Engineer: How does a nanobody grip a row of helices where greasy side chains lie among charged and polar ones? It has to cover the first kind without leaving the others buried and unpaired. The target here is a HEAT repeat domain-containing protein from Micromonospora.

Target sequence: MDEAVRGLTSPHVVIRSHATCVLGDRRLGATVAWRVLPLLGQAVERDEDGTVRRLAILSLLSWQKDSRRYATVVRGALNDPAREVRETAAYWLREQDTDPPA

Starting nanobody: DVQLVESGGGLVQPGGSLRLSCAASGRPIGIYDMGWFRQAPGKAREFVVAISYSGTTYDAVSLEGRFTISRDNAKNTVYLQINSLRPEDTAVYYCASIKLIGDDPGLAELFAQYWGQGTLVTVSS

Here is the predicted structure of the unmutated complex.
């Protein structure tokens, strides 16, 4: 996990993409969600590459109900300059509307 | 969540063709990259083909282009066309949602999230 966290600040898109995907792996376990989810939220808001921002939203989706508190961050991505990010954000938000609250 | 169910497997002669289907339910799969994998008896599961959310395809070079993936997001389904079947293609074939990184399938299985149960393809020897 610490290597993935360091990978989030790499200058290389492939390394940041890999790090984002590692943090979306539910095999990390629910006990680390408190550390992982803020990092994914920051990637959605701040990463300069649309590929990384899309993958960050998909990784938030992998955390299911635990990621619901990031709805405001994902709603901001509805205005993202990259179409793939906007589409993924819309999908994530629809999934929150169809799932029962925790 | 997404549930994936493969179908279309069976017994075929060498040189024949099969089309496998992967029907998804629960939620639309159009935002996911999707892949096919296979596991022959006594071997590790291996990557076969992938298709990105945008429709770009990737295949394992060793399979010589005999395996073609396609998707129909309106039917929430992914397909695998297998041509020129050989006895070594005998395996259980699995559909999965994956994450392609840098348009490289090398890590596709590592980030697979949803897996089907598999469909058996047997090519007579």
């Amino acid at each position: 996990m610490d290597e993935a966290v360091r990978g989030l600040t790499s200058p290389h898109v492939v390394i940041r993409s890999h790090a984002t995907c590692v943090l979306g792996d539910r095999r990390l376990g629910a006990t680390v969600a408190w550390r992982v989810l803020p990092l994914l939220g920051q990637a959605v808001e701040r990463d300069e590459d649309g590929t990384v921002r899309r993958l960050a939203i998909l990784s938030l989706l992998s955390w299911q109900k635990d990621s619901r508190r990031y709805a405001t961050v994902v709603r901001g991505a509805l205005n993202d300059p990259a179409r793939e990010v906007r589409e993924t954000a819309a999908y994530w938000l629809r999934e929150q509307d169809t799932d029962p609250p925790a | 969540d997404v549930q994936l169910v493969e179908s279309g497997g069976g017994l075929v002669q060498p040189g024949g063709s099969l089309r496998l289907s992967c029907a998804a339910s629960g939620r639309p799969i159009g935002i996911y990259d999707m892949g096919w994998f296979r596991q022959a008896p006594g071997k590790a599961r291996e990557f076969v083909v992938a298709i990105s959310y945008s429709g770009t395809t990737y295949d394992a070079v060793s399979l010589e282009g005999r395996f073609t993936i396609s998707r129909d997001n309106a039917k929430n389904t992914v397909y695998l066309q297998i041509n020129s079947l050989r006895p070594e293609d005998t395996a259980v074939y699995y559909c999965a949602s994956i994450k392609l990184i840098g348009d490289d399938p090398g890590l596709a299985e590592l980030f697979a999230q949803y897996w089907g149960q598999g469909t058996l393809v047997t090519v007579s020897s």

Analyst: Every structure and binding outcome we discuss is predicted, and none is measured. Numbering runs sequentially along each chain, with no antibody scheme. Edits are always to the binder, and each design is built on and compared with the reference, meaning the best design so far.

Engineer: Take Y53R+L100Q. In CDR2, Y53 rests against the target's R54 and E84, while L100 in CDR3 has no steady partner. What happens?

Analyst: Predicted binding is about the same, so the starting design remains the reference. Q100 meets the target's T51 and L55 and hydrogen bonds to its R54. However, R53 puts a positive charge beside that arginine, which also loses its salt bridge to binder D33. Gains and losses may cancel.

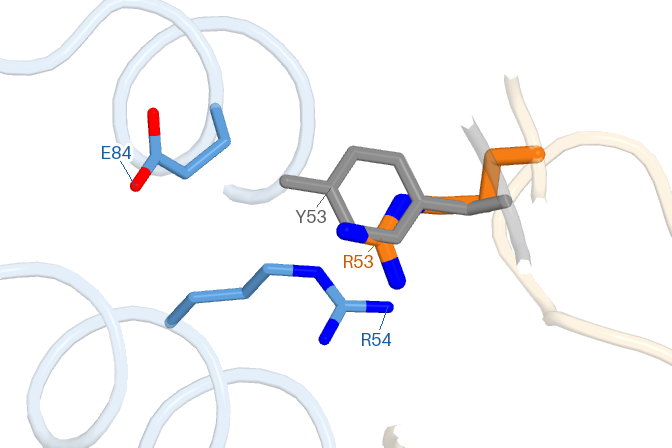
Y53R beside target R54 and E84, with the old side chain gray, the new one orange and target residues blue. Dashes in these pictures mark polar contacts in a single prediction; the description keeps to bonds found in a majority of the models.

Engineer: What about Y32W+L100Q? Y32 in CDR1 only grazes the target's L58, L61 and Y91, and L100 makes no lasting contact.

Analyst: Predicted binding is stronger, and this design becomes the reference. W32 lies against all three residues and hydrogen bonds to target Y91, while Q100 reaches target L55. The larger ring plausibly fills space that tyrosine leaves open, though either edit could contribute.

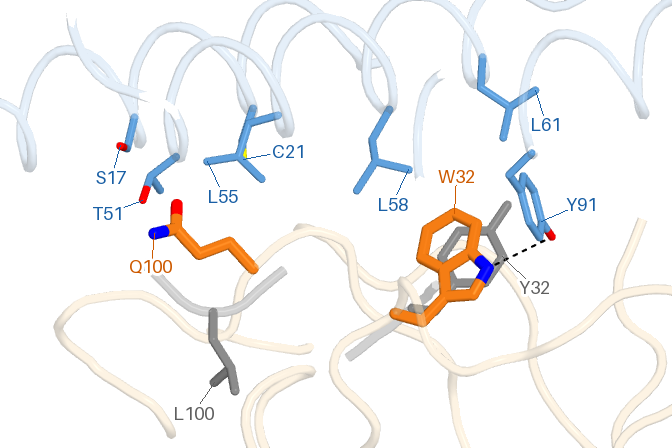
Y32W+L100Q among target T51, L55, L58, L61 and Y91.

Engineer: And Y53R+K99R? Y53 touches target R54 and E84. K99 in CDR3 lies on target C21 and L58, with hydrogen bonds to its S62 and the backbone of its G24.

Analyst: The pair strengthens predicted binding, and both edits carry forward. R53 forms a salt bridge with target E84, which may offset the nearby positive charge of target R54. That bridge is absent from the earlier Y53R design. R99 keeps target C21 and makes a backbone hydrogen bond to R54. The credit cannot be divided.

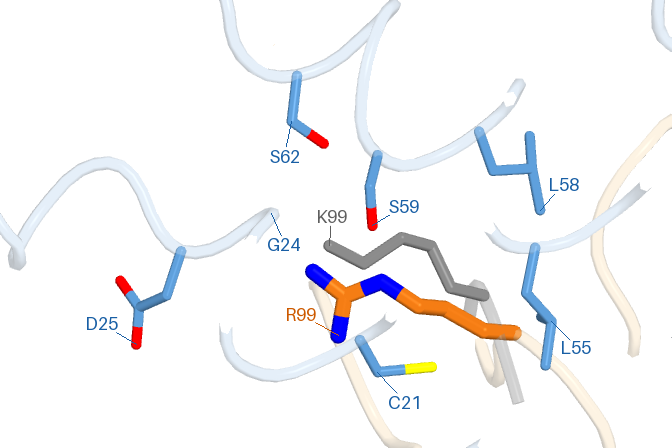
K99R near target C21, G24, L58 and S62.

Engineer: How does I31L+W32M fare? I31 in CDR1 sits against target L58, T88 and Y91, with a backbone hydrogen bond to R54. In this reference, W32 only brushes target L61 and Y91.

Analyst: Predicted binding is much weaker, and the binder cannot be placed reliably. Moving a side-chain branch and exchanging a rigid ring for a flexible chain may spoil the fit of CDR1.

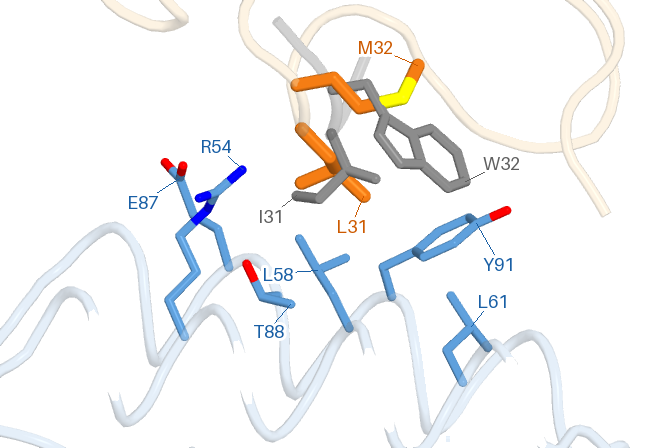
I31L+W32M near target R54, L58, L61, T88 and Y91.

Engineer: What does R99P do? R99 has its contact with target C21 and its backbone bond to target R54.

Analyst: It makes predicted binding far weaker. Proline keeps both contacts, and binder Q113 loses its hydrogen bond to target S62, which hardly explains so large a drop. Proline's restricted backbone may strain CDR3.

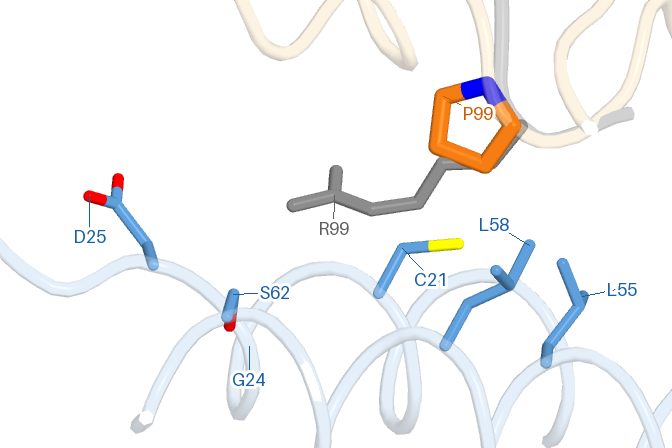
R99P beside target C21, L55, L58 and S62.

Engineer: Consider L110Q+F111K, both in CDR3. L110 skims target H18, and F111 covers target S17, H18 and C21.

Analyst: Binding is predicted to be much weaker, with no dependable arrangement of the complex. Polar and charged replacements probably cover this stretch of helix poorly, but their effects are not separated.

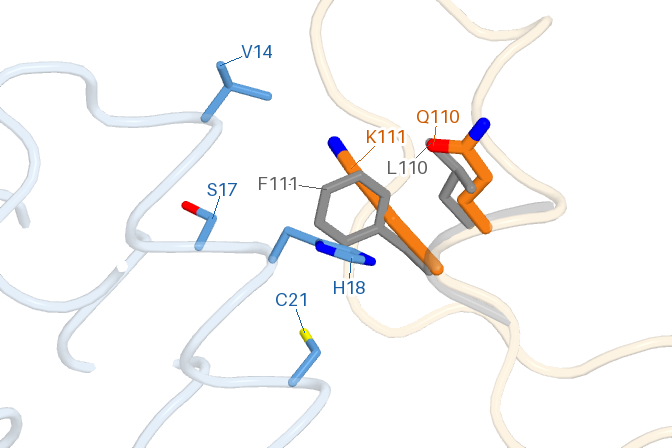
L110Q+F111K overlaid on the reference pose, near target V14, S17, H18 and C21.

Engineer: What about G102F? This CDR3 glycine has no regular contact with the target.

Analyst: Predicted binding is stronger, and F102 joins the reference. Its ring settles on target V14, S17 and T51, probably burying surface that glycine cannot reach. Binder W32 and R99 also gain contact with target L58, and L110 with target H18. Here a single edit earns the credit.

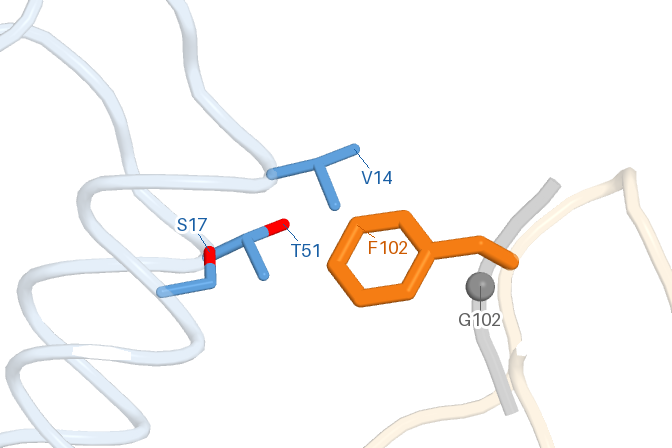
G102F with target V14, S17 and T51.

Engineer: And I31V+F111I? I31 now touches target T88 and Y91 and keeps its backbone bond to R54. F111 spans target V14, S17, H18 and C21.

Analyst: The prediction is for far weaker binding. V31 retains the backbone bond and target Y91 but loses T88, while I111 holds only target C21. Both replacements are hydrophobic, so the likely problem is that smaller side chains cover too little.

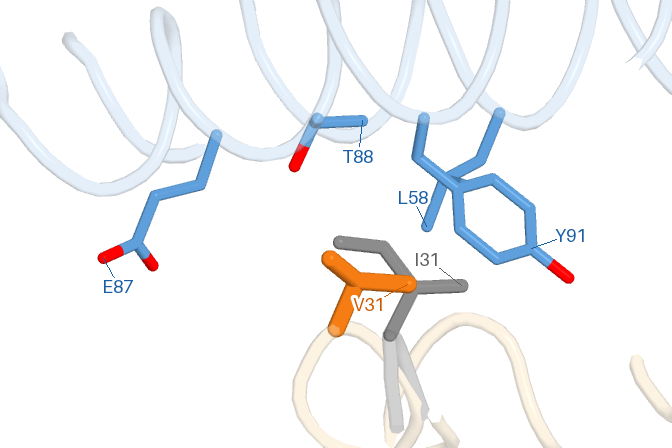
I31V near target L58, E87, T88 and Y91.

Engineer: What comes of I31W+F102G? I31 leans on target T88 and Y91, and F102 on target V14, S17 and T51.

Analyst: Predicted binding weakens sharply, and no trustworthy pose emerges. Returning to glycine undoes a favorable edit. Tryptophan may also crowd position 31, but this pair cannot establish that.

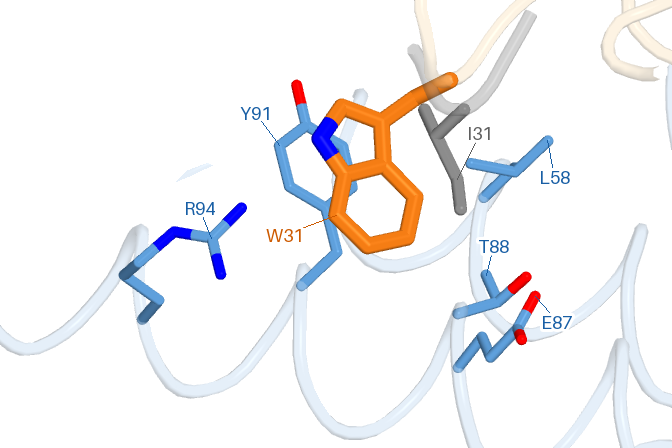
I31W beside target L58, T88, Y91 and R94.

Engineer: Take L110S, where the leucine rests on target H18.

Analyst: Predicted binding is essentially unchanged, and the reference keeps leucine. S110 scarcely reaches H18, and binder F111 loses target V14. Those two contacts appear to contribute little.

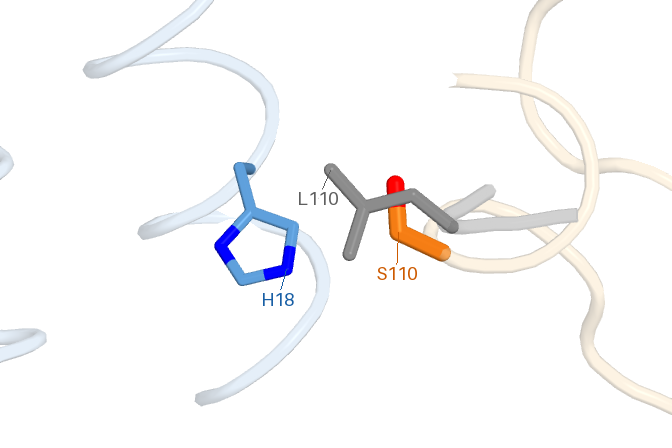
L110S beside target H18.

Engineer: How about I31Y alone? Again, the isoleucine contacts target T88 and Y91 and bonds through its backbone to target R54.

Analyst: Weaker binding is predicted. Y31 keeps the backbone bond and target Y91 and adds a hydrogen bond to target R94, but gives up T88. Binder D1 and P28 also lose hydrogen bonds to target Q64 and Y91, respectively. One new polar contact apparently cannot repay a poorer fit.

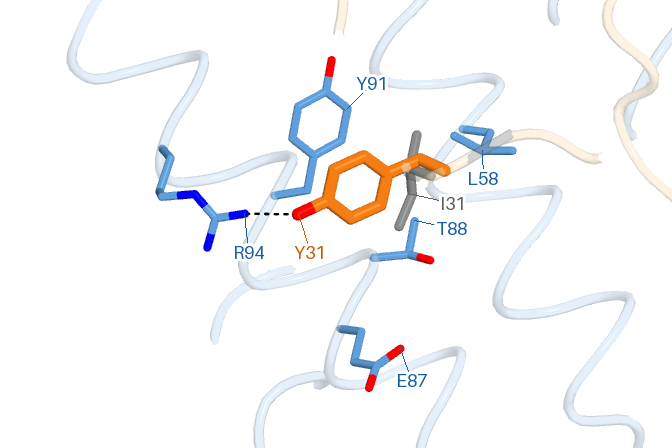
I31Y among target T88, Y91 and R94.

Engineer: What does Q100F do? Q100 now lies against target T51 and L55 and hydrogen bonds to target R54.

Analyst: Predicted binding becomes much weaker, and the binder's placement is uncertain. Phenylalanine is bulkier and lacks glutamine's hydrogen-bonding amide, so this spot beside an arginine seems to suit a slender polar side chain.

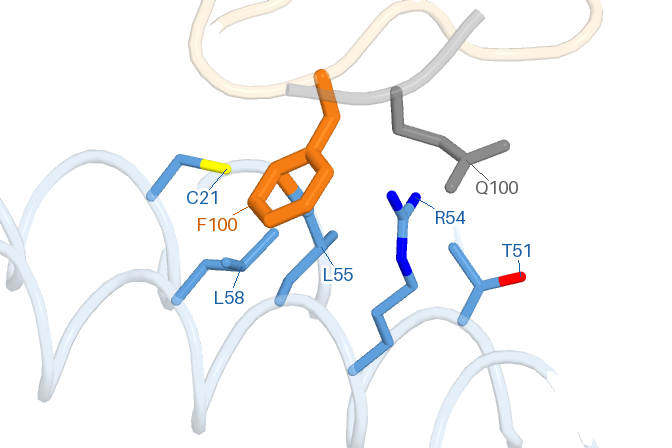
Q100F near target T51, R54 and L55.

Engineer: And W32Y+Q100G? W32 touches target L58, while Q100 engages target T51, R54 and L55.

Analyst: Together they give far weaker predicted binding. Y32 only grazes target L58 and Y91, G100 hardly meets target R54, and binder F102 loses target V14. Trimming both loops probably leaves the interface underfilled, with each edit's share unknown.

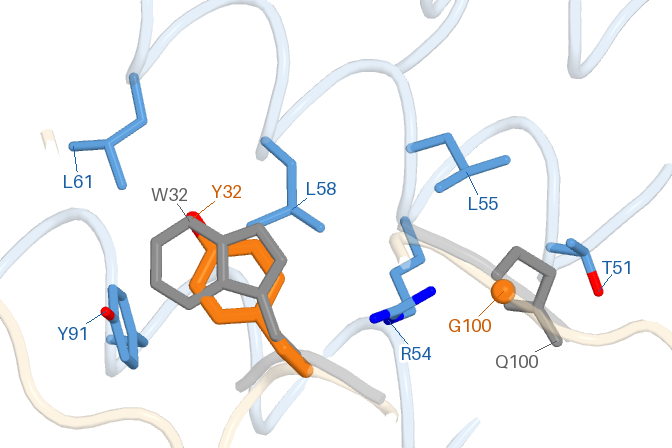
W32Y+Q100G with target T51, R54, L55, L58 and Y91.

Engineer: Consider L110M+F111D. L110 contacts target H18, and F111 lies across target V14, S17, H18 and C21.

Analyst: Predicted binding is much weaker, without a reliable pose to inspect. Since position 110 tolerates serine, suspicion falls on D111, which puts a small charged group in place of a broad ring. That remains an inference.

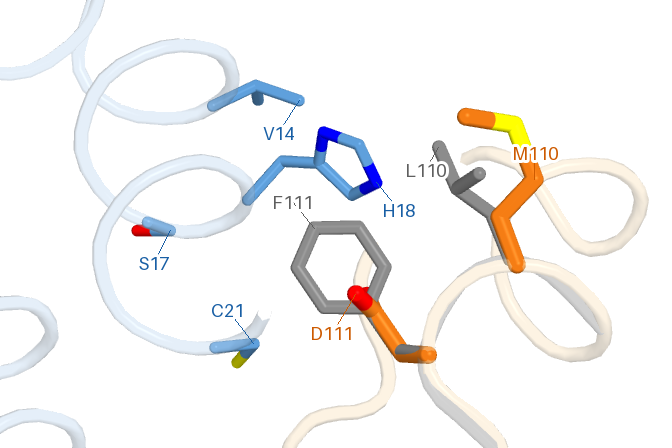
L110M+F111D overlaid on the reference pose, near target V14, S17, H18 and C21.

Engineer: What about R99T+F111D? R99 touches target C21 and L58 and has its backbone bond to R54. F111 covers the same four target residues.

Analyst: Here too the expected binding is far weaker, and the complex has no convincing arrangement. The shared F111D edit suggests that the ring matters, although threonine could do harm of its own.

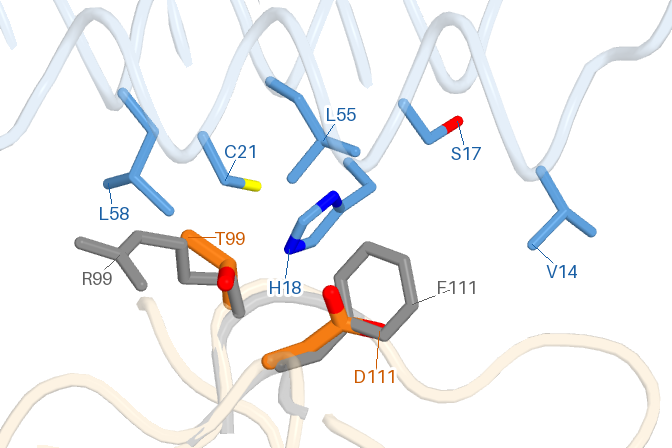
R99T+F111D overlaid on the reference pose, near target H18, C21, L55 and L58.

Engineer: And R99Y, starting from those same contacts with target C21, L58 and R54?

Analyst: Predicted binding holds about level, so R99 stays. Y99 preserves all three contacts and adds target L55, while binder W32 loses target L58. Positive charge seems unnecessary here, perhaps because a ring can pack much as arginine's long stem does.

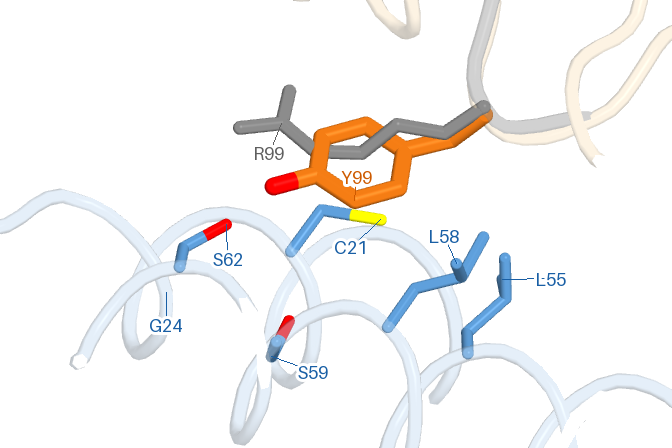
R99Y among target C21, L55 and L58.

Engineer: How does R53W+F102G fare? R53 lies against target R54 and pairs with E84, while F102 covers target V14, S17 and T51.

Analyst: Much weaker binding is predicted, and the binder shifts position. W53 touches target R54 and E84 but cannot form the salt bridge, and G102 has no stable contact. Losing the ring at 102 probably contributes, so tryptophan's own effect is unclear.

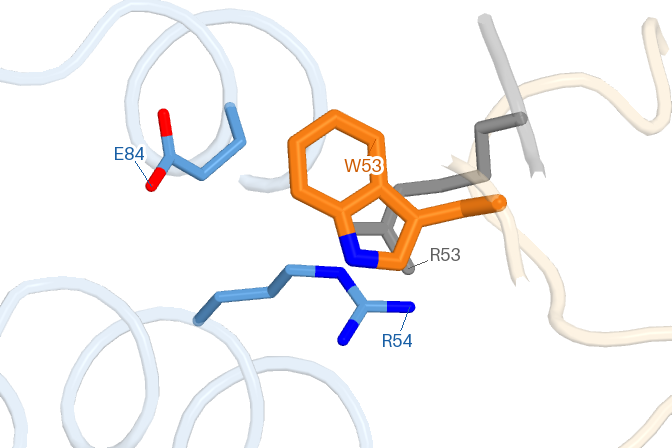
R53W beside target R54 and E84.

Engineer: Take F102E+L107F. F102 sits on target V14, S17 and T51, and L107 in CDR3 just brushes target V14.

Analyst: Predicted binding is far weaker. E102 makes only glancing contact with target V14 and H18, while F107 rests on H18. A carboxylate probably suits the surface around the valine poorly, and the new ring at 107 does not rescue the design.

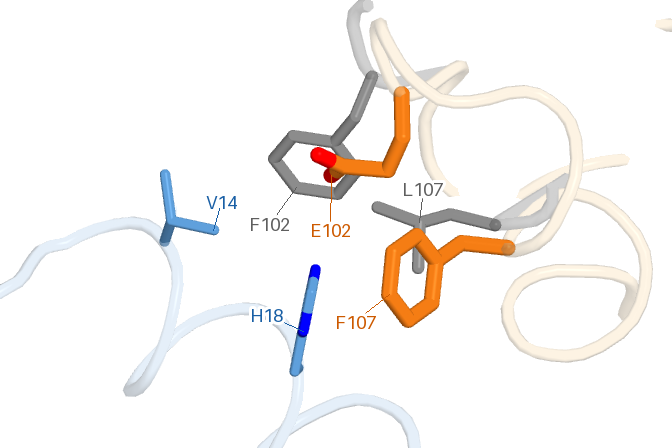
F102E+L107F near target V14 and H18, with the reference binder overlaid on the new pose.

Engineer: What about F102Y+L110F? F102 has those same three partners, and L110 touches target H18.

Analyst: This design's predicted binding is much weaker, and its pose is unresolved. The added hydroxyl may be hard to bury, or the ring at 110 may crowd its neighbors. There are no dependable contacts to decide between them.

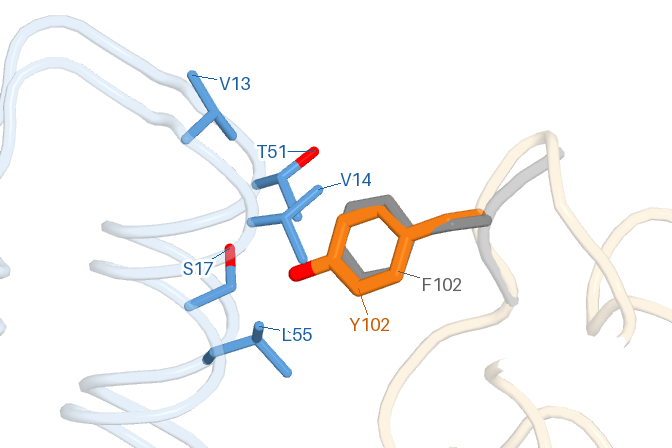
F102Y overlaid on the reference pose, near target V14, S17 and T51.

Engineer: Which design is best overall?

Analyst: The one carrying Y32W+Y53R+K99R+L100Q+G102F. Its predicted binding is far stronger than the starting design's, and its interface is modelled with confidence.

Final sequence: DVQLVESGGGLVQPGGSLRLSCAASGRPIGIWDMGWFRQAPGKAREFVVAISRSGTTYDAVSLEGRFTISRDNAKNTVYLQINSLRPEDTAVYYCASIRQIFDDPGLAELFAQYWGQGTLVTVSS

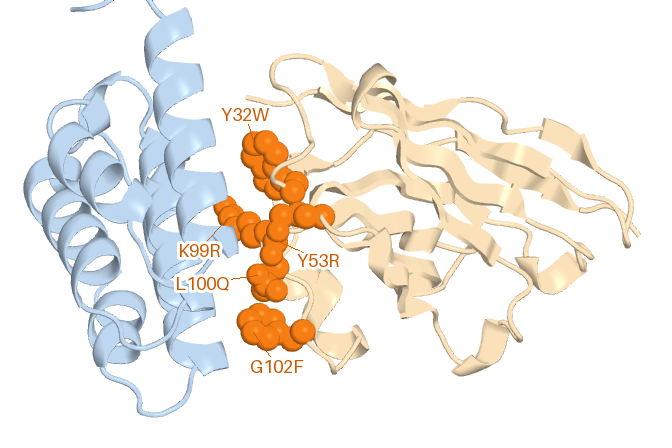
The whole final complex, with the target pale blue, the binder pale orange and side chains that differ from the start as orange spheres.

Engineer: So what does this target want from a binder?

Analyst: The predictions favor well-fitted hydrophobic cover with polar partners around the target's R54. In CDR3, that means phenylalanine at 102 over target V14, S17 and T51, the clearest single gain, and glutamine at 100 reaching target R54. F111 over target S17, H18 and C21 also looks important, though it is only ever changed alongside another residue.

In CDR1, they favor isoleucine at 31 against target T88 and Y91. Tryptophan at 32 on target L58, and CDR2's arginine at 53 paired with target E84, have support only from combined edits. There is some freedom at 99, which accepts arginine or tyrosine, and at 110, which accepts serine.

Single edits argue against proline at 99, phenylalanine at 100 and tyrosine at 31. With less certainty, the paired edits argue against shrinking the side chain at 31, or replacing the ring at 102 or 111 with something smaller or charged.